The site on PqqD (coenzyme PQQ synthesis protein D, from Microbacteriaceae) poses a mixed chemical problem. Its helices present hydrophobic side chains beside charged ones, while the neighbouring strand and loops expose backbone groups that need hydrogen-bond partners. A binder, here a nanobody, has to cover the greasy surface without stranding polar groups away from water.

Target sequence: MRVADGVGIEVDGDVVYAAPLPDGPIMVLQGVAALIWTVSAGLERGDVAGVVAERTGADVASIRADIDAFLREMLERGLLVED

Starting nanobody: EVQLVESGGGLVQAGGSLRLSCAASGSVSDILVAGWYRQAPGKQRVVVASILGEALTDYSNSVKGRFTISRDNAKNTVYLQMNSLKPEDTAVYYCWLQTASGGDYWGQGTQVTVSS

The predicted pose of the binder on its target:
Amino acid sequence: MRVADGVGIEVDGDVVYAAPLPDGPIMVLQGVAALIWTVSAGLERGDVAGVVAERTGADVASIRADIDAFLREMLERGLLVED
Amino acid sequence: EVQLVESGGGLVQAGGSLRLSCAASGSVSDILVAGWYRQAPGKQRVVVASILGEALTDYSNSVKGRFTISRDNAKNTVYLQMNSLKPEDTAVYYCWLQTASGGDYWGQGTQVTVSS
Repeated sequence: MRVADGVGIEVDGDVVYAAPLPDGPIMVLQGVAALIWTVSAGLERGDVAGVVAERTGADVASIRADIDAFLREMLERGLLVED
Repeated sequence: EVQLVESGGGLVQAGGSLRLSCAASGSVSDILVAGWYRQAPGKQRVVVASILGEALTDYSNSVKGRFTISRDNAKNTVYLQMNSLKPEDTAVYYCWLQTASGGDYWGQGTQVTVSS
């Protein structure tokens, strides 16, 4: 997973700001959304849930569907792409 | 226009419990993530708990095991159950939510005071 071409990223503390340049709407990612975004960089899509589960103490089977839905939304909005 | 209204704050003894509620008014149909921040006097606002979807939660280390975030999508409401409260939990608690369309919304805050 990587940030799509033409998407601007700014990080301020624990907050991630992502926007399609030049005039796309800014998405503000906070909390667990920012965690998933940060973890996804450099991972294959299928590996993201395992890393998030380890960091949050969650059972991976219980959270995989929510992570897959979040990553699908990021792909559909053109913010992330698969390698 | 989305407005968030927190309730459930107040004064409680150490070891006690409170349940915060955050009701979203207006048309909110694409909630991506919701959560609670808190700000103690003279400190920065920090994340306490967040929830994405129905099961994916994350907590700060200082509240893990004591606080539980949940949401009721039918009521557009987010809850924070706070158990085993400590004086260091004293803060203004802010509800926030983020939409897939890029919206970022905050409540005005509710005071929680934990006495020793």

All structures and all shifts in binding described here are computed, and none has been checked by measurement. Numbering runs sequentially along each chain, not by an antibody scheme, and every replacement is in the binder.

At the start, the binder's CDR2 lies against the target's helices, while its CDR3 reaches from target Val28 and Gln30 to Glu73 and Arg77.

## Positions 52, 101 and 104

The first candidate combines Leu52Thr, Ser101Ile and Asp104Asn, and predicted binding is weaker than for the starting design, which is kept. Binder Leu52 had rested on target Ala33, Asp66 and Phe70, Ser101 had grazed Arg77, and Asp104 had hydrogen-bonded to Gln30. The candidate has no reliable bound structure. Smaller, polar threonine may cover Phe70 poorly, but the three effects cannot be separated.

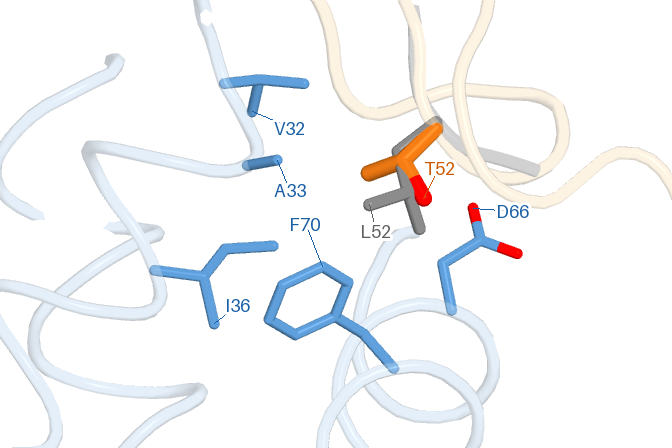
Leu52Thr near target Ala33, Asp66 and Phe70, with the old side chain gray, the new one orange and target residues blue. Dashes in these pictures mark polar contacts in a single prediction; the text counts only contacts that most of the models share.

## Positions 52, 53 and 102

With Leu52Asp, Gly53Pro and Gly102Tyr, the modelled interaction gets much weaker. No dependable placement emerges, so the causes are conjectural. Aspartate would bring negative charge toward target Asp66, and proline would constrain the CDR2 backbone beside it. Tyrosine adds a large ring where glycine only brushed target Ile26 and Met27.

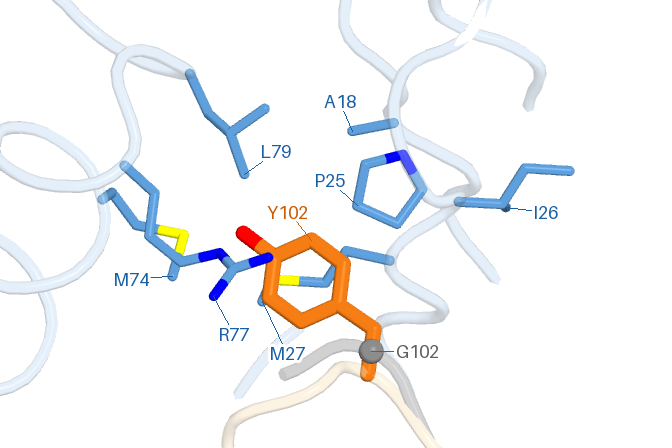
Gly102Tyr laid onto the earlier design's pose, near target Pro25, Ile26, Met27 and Arg77.

## Positions 56, 101 and 102

A candidate carrying Leu56Phe, Ser101Phe and Gly102Leu is expected to be a weaker binder. Binder Leu56 had nestled among target Val32, Ile36, Val52, Ile63 and Ile67, while the other two positions made only glancing contact. A rigid ring may not fit that pocket, though with the bound arrangement uncertain and both CDR3 residues enlarged, no single replacement can be blamed.

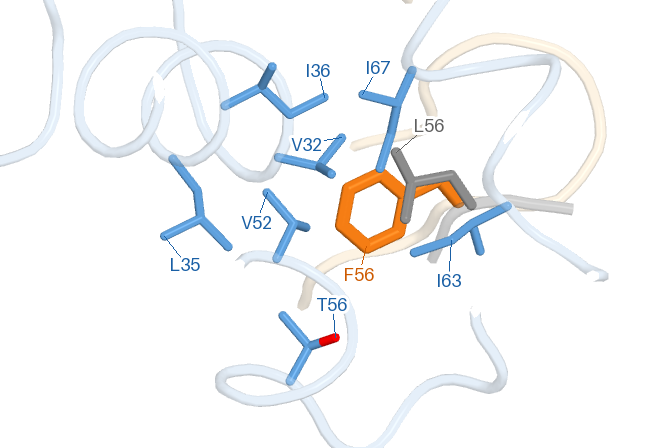
Leu56Phe among target Val32, Ile36, Val52, Ile63 and Ile67.

## Arginine at 56

Leu56Arg alone makes predicted binding much weaker. The model cannot place this candidate with confidence. Leucine's neighbours were aliphatic, so the likely cost is that of stripping water from a charged group in a hydrophobic pocket.

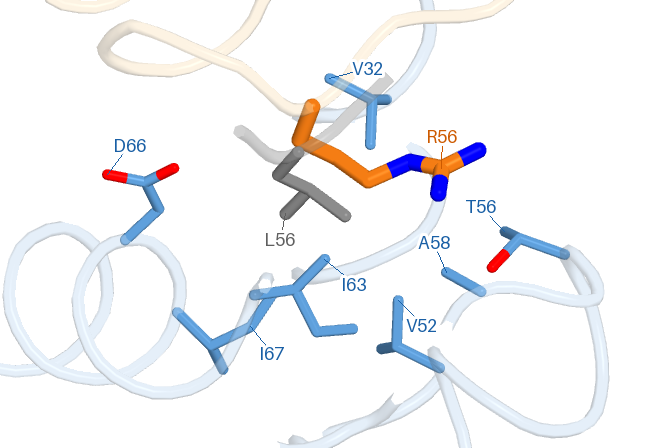
Leu56Arg with target Val32, Val52, Ile63, Asp66 and Ile67.

## Leucine at 98

Gln98Leu is expected to give a stronger binder, and it becomes the best design so far. In CDR3, glutamine had hydrogen-bonded to the backbone of target Val28 and Gln30. Leucine gives up those bonds and lies against target Phe70. The whole binder shifts, with its Leu32 reaching target Ala69 and its Leu52 trading Phe70 for Ile67. Burying hydrophobic surface apparently outweighs the lost bonds, although the repositioning may contribute.

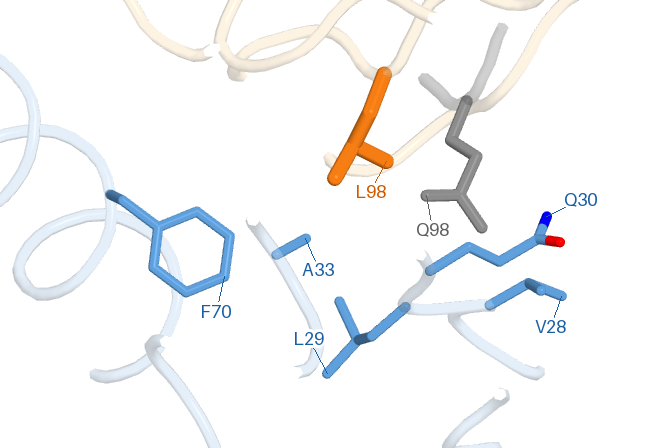
Gln98Leu beside target Val28, Leu29, Gln30 and Phe70.

## Positions 33, 50 and 96

When Val33Trp, Ser50Leu and Trp96Leu are added together, predicted binding is far weaker, and no trustworthy complex results. Binder Val33 had touched target Ala33 and Phe70, Ser50 had hydrogen-bonded to the backbone of Val32, and Trp96 had skimmed Val28. Crowding at 33 and 50, or the loss of serine's hydroxyl, could be responsible.

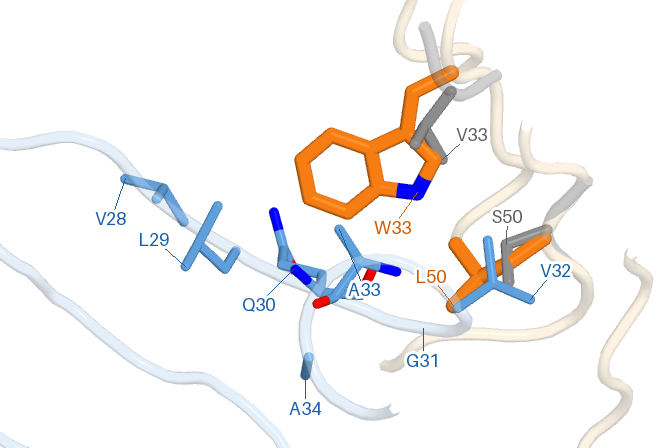
Val33Trp and Ser50Leu laid onto the earlier design's pose, facing target Gly31, Val32 and Ala33.

## Asparagine at 101

With Ser101Asn the modelled interaction gets stronger, and the replacement joins Leu98 in the best design so far. Serine had hardly reached target Glu73, whereas asparagine forms a backbone hydrogen bond with it. Binder Ser50 also gains contact with target Val32. Because the new bond involves backbone, asparagine may help mainly by favoring a suitable CDR3 shape.

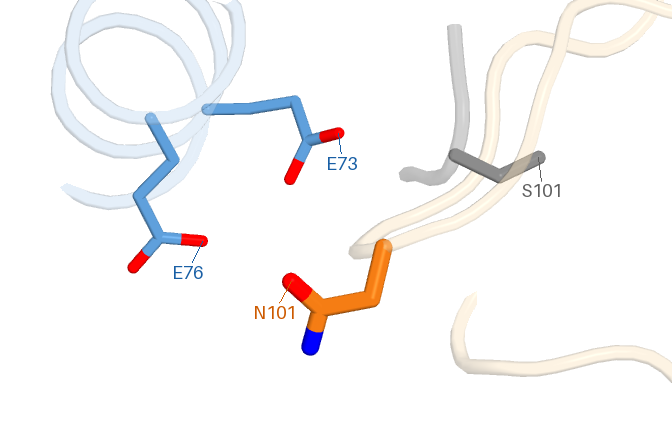
Ser101Asn near target Glu73 and Glu76.

## Serine at 99

Predicted binding is weaker with Thr99Ser. Binder Thr99 had made a backbone hydrogen bond with target Arg77, and serine keeps no lasting contact. Only a methyl group is removed, which suggests that threonine's branching helps hold the loop in position.

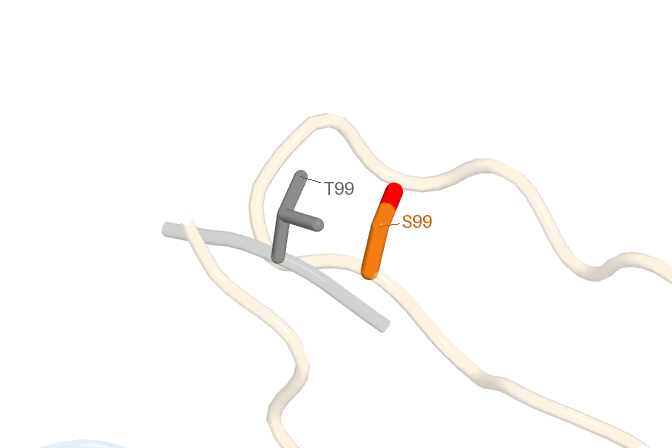
Thr99Ser, with no target residue close enough to be drawn.

## Arginine at 55

The Ala55Arg candidate is expected to bind more weakly. Arginine touches target Ser62, as alanine did, and finds no charged partner. Binder Leu56 gains target Ile63, but the bond between binder Asn101 and target Glu73 disappears. That distant loss may matter more than anything at the CDR2 position itself.

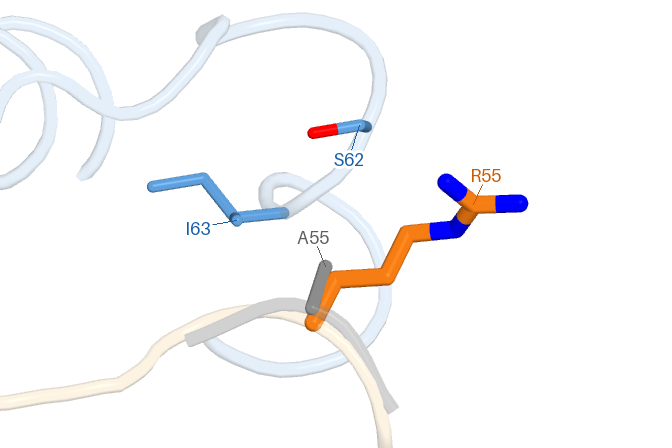
Ala55Arg next to target Ser62 and Ile63.

## Serine at 103

Gly103Ser leaves predicted binding about the same, so it is not adopted. Glycine had only grazed target Arg77, and serine has no steady partner. Changes elsewhere seem to cancel: binder Leu52, for example, regains target Phe70 while letting go of Ile67.

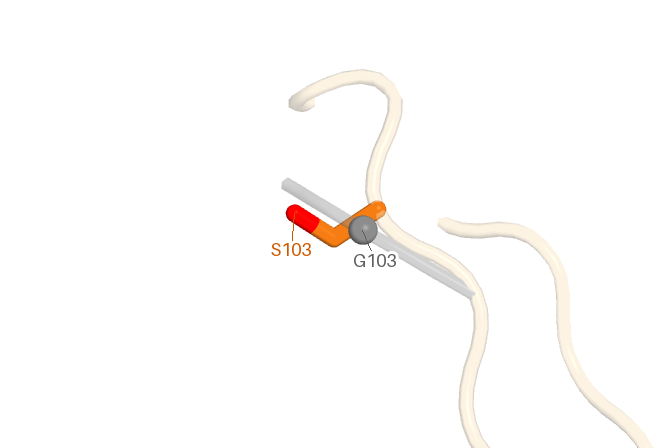
Gly103Ser, with the old binder laid onto the new pose and no target residue near enough to draw.

## Isoleucine at 56

Leu56Ile makes the modelled interaction weaker. In the best design so far, binder Leu56 touches target Val32 and Thr56. Isoleucine touches Val32, Ile63 and Ile67, and binder Asp104 gains a salt bridge with target Arg77. These contacts do not explain the decline. Branching close to the backbone may suit this CDR2 position poorly.

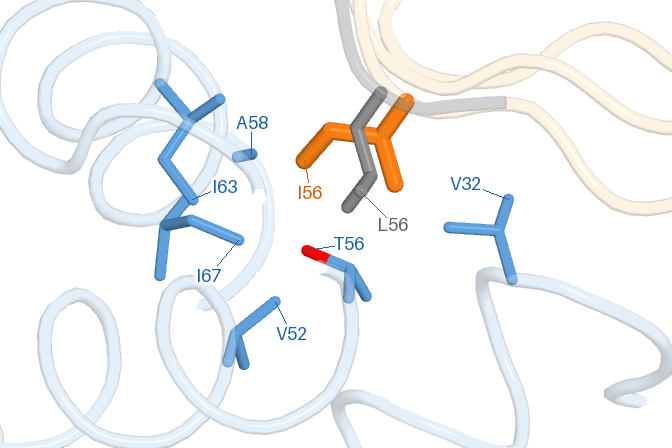
Leu56Ile among target Val32, Thr56, Ile63 and Ile67.

## Tyrosine at 51

Ile51Tyr is expected to be a much weaker binder. Both side chains merely brush target Val32, and binder Glu54 even gains a backbone hydrogen bond with target Asp66, so the interface offers no explanation. This position usually faces a nanobody's core, where tyrosine could disturb the support for CDR2.

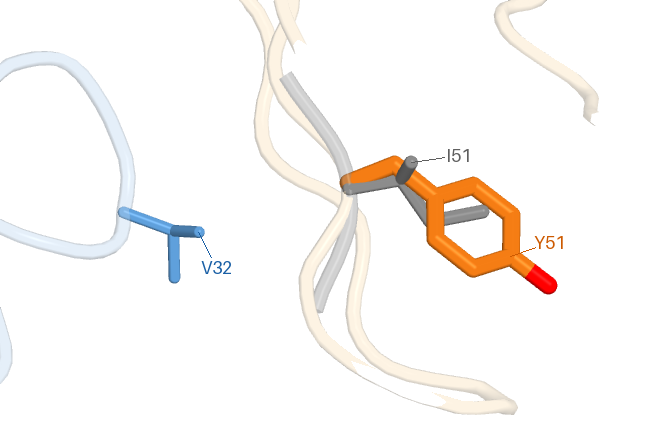
Ile51Tyr near target Val32.

## Positions 56, 102 and 104

For Leu56Met, Gly102Ile and Asp104Asn together, predicted binding is stronger, and all three enter the best design so far. The binder shifts again. Its Met56 keeps target Val32 and Thr56, adds Val52, Ile63 and Ile67, and forms a backbone hydrogen bond with Asp66. Methionine's flexible, unbranched chain plausibly follows the pocket's shape well.

In CDR3, the old glycine and aspartate had scarcely touched the target. Now Ile102 covers target Pro25, Met27 and Arg77, while Asn104 hydrogen-bonds to the backbone of target Ile26 and Val28. Its amide can donate hydrogen bonds, which a carboxylate cannot. Credit belongs to the set, particularly as Asp104Asn also appeared in the first candidate, where predicted binding fell.

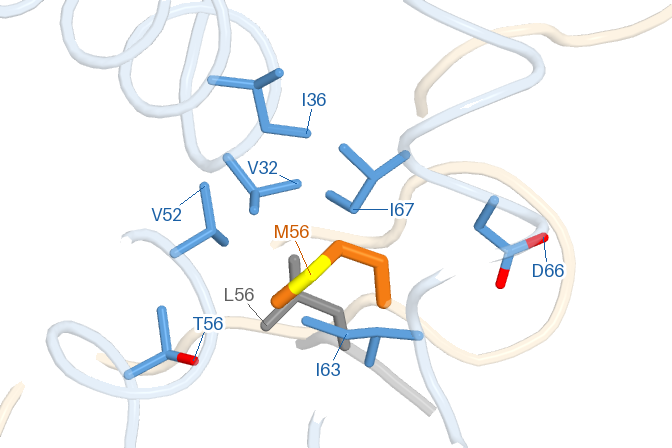
Leu56Met among target Val32, Val52, Thr56, Ile63, Asp66 and Ile67.

## Serine at 100

With Ala100Ser the modelled interaction is essentially unchanged, and alanine stays. Either residue makes a backbone hydrogen bond with target Arg77, so the added hydroxyl appears to contribute little.

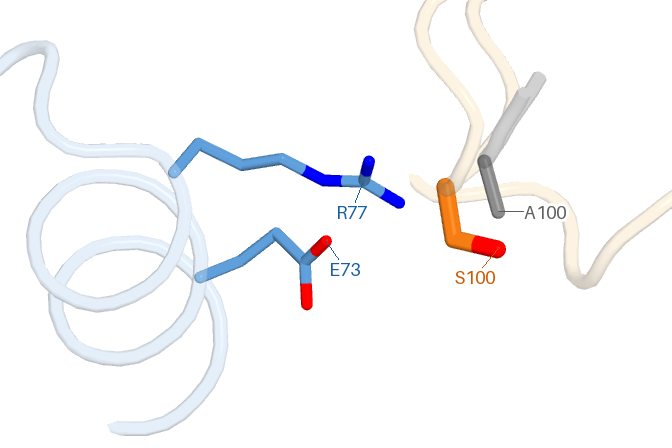
Ala100Ser beside target Glu73 and Arg77.

## Arginine at 101

Asn101Arg gives much weaker predicted binding. Binder Asn101 by now only grazes target Arg77, whereas arginine makes backbone hydrogen bonds with Glu73 and Arg77 and a salt bridge with Glu76. Across the interface, however, binder Tyr37 loses target Gln30 and binder Leu52 loses target Ala33. An exposed salt bridge may be poor compensation for loosening those contacts.

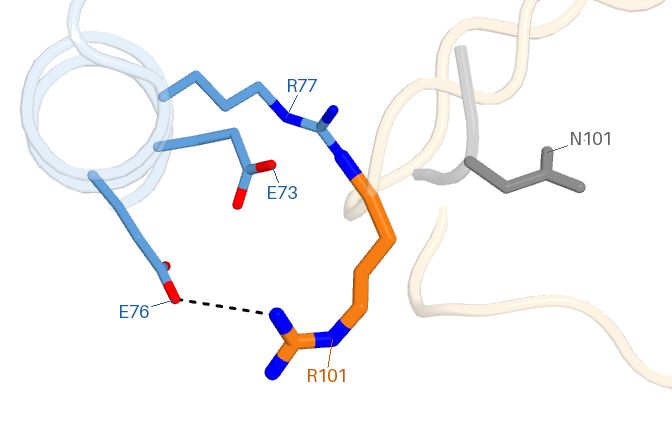
Asn101Arg with target Glu73, Glu76 and Arg77.

## Isoleucine at 28

Val28Ile, in CDR1, leaves predicted binding at about the same level and is not kept. Neither side chain holds on to the target. Binder Asn104 loses its bonds to the backbone of target Ile26 and Val28, hinting that these are not individually decisive.

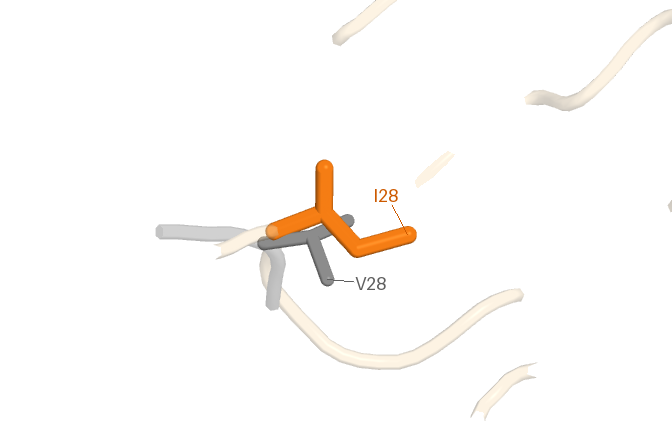
Val28Ile, with no target residue within drawing range.

## What the site asks for

The best design overall carries Leu56Met, Gln98Leu, Ser101Asn, Gly102Ile and Asp104Asn. It is expected to be a much stronger binder than the start, and its interface is modelled with confidence.

Final nanobody: EVQLVESGGGLVQAGGSLRLSCAASGSVSDILVAGWYRQAPGKQRVVVASILGEAMTDYSNSVKGRFTISRDNAKNTVYLQMNSLKPEDTAVYYCWLLTANIGNYWGQGTQVTVSS

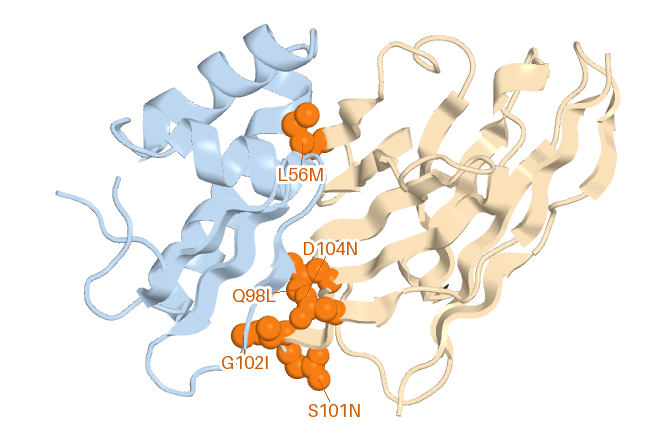
The final complex, with the target pale blue, the binder pale orange and side chains differing from the start as orange spheres.

The predictions favor hydrophobic side chains in two areas. In CDR2, binder Met56 occupies the pocket of target Val32, Val52, Ile63 and Ile67, while Leu52 covers Ala33, Ile36 and Phe70. In CDR3, Leu98 ends up against target Met27, and Ile102 spans Pro25 and Met27. Support for Met56 and Ile102 comes only in combination with Asn104.

Around these, the models favor modest, neutral polar residues: asparagine at binder positions 101 and 104, threonine at 99, Ser50 against the target's Val32 backbone, and Tyr37 against target Gln30. Backbone hydrogen bonds tie binder residues 54 to 56 to target Asp66, and binder Ala100 to target Arg77.

The predictions argue against arginine at binder positions 55, 56 and 101, isoleucine at 56, tyrosine at 51 and serine at 99. Small changes at 28, 100 and 103 offer little. Above all, they favor preserving the fit of the whole interface over adding a local contact or salt bridge.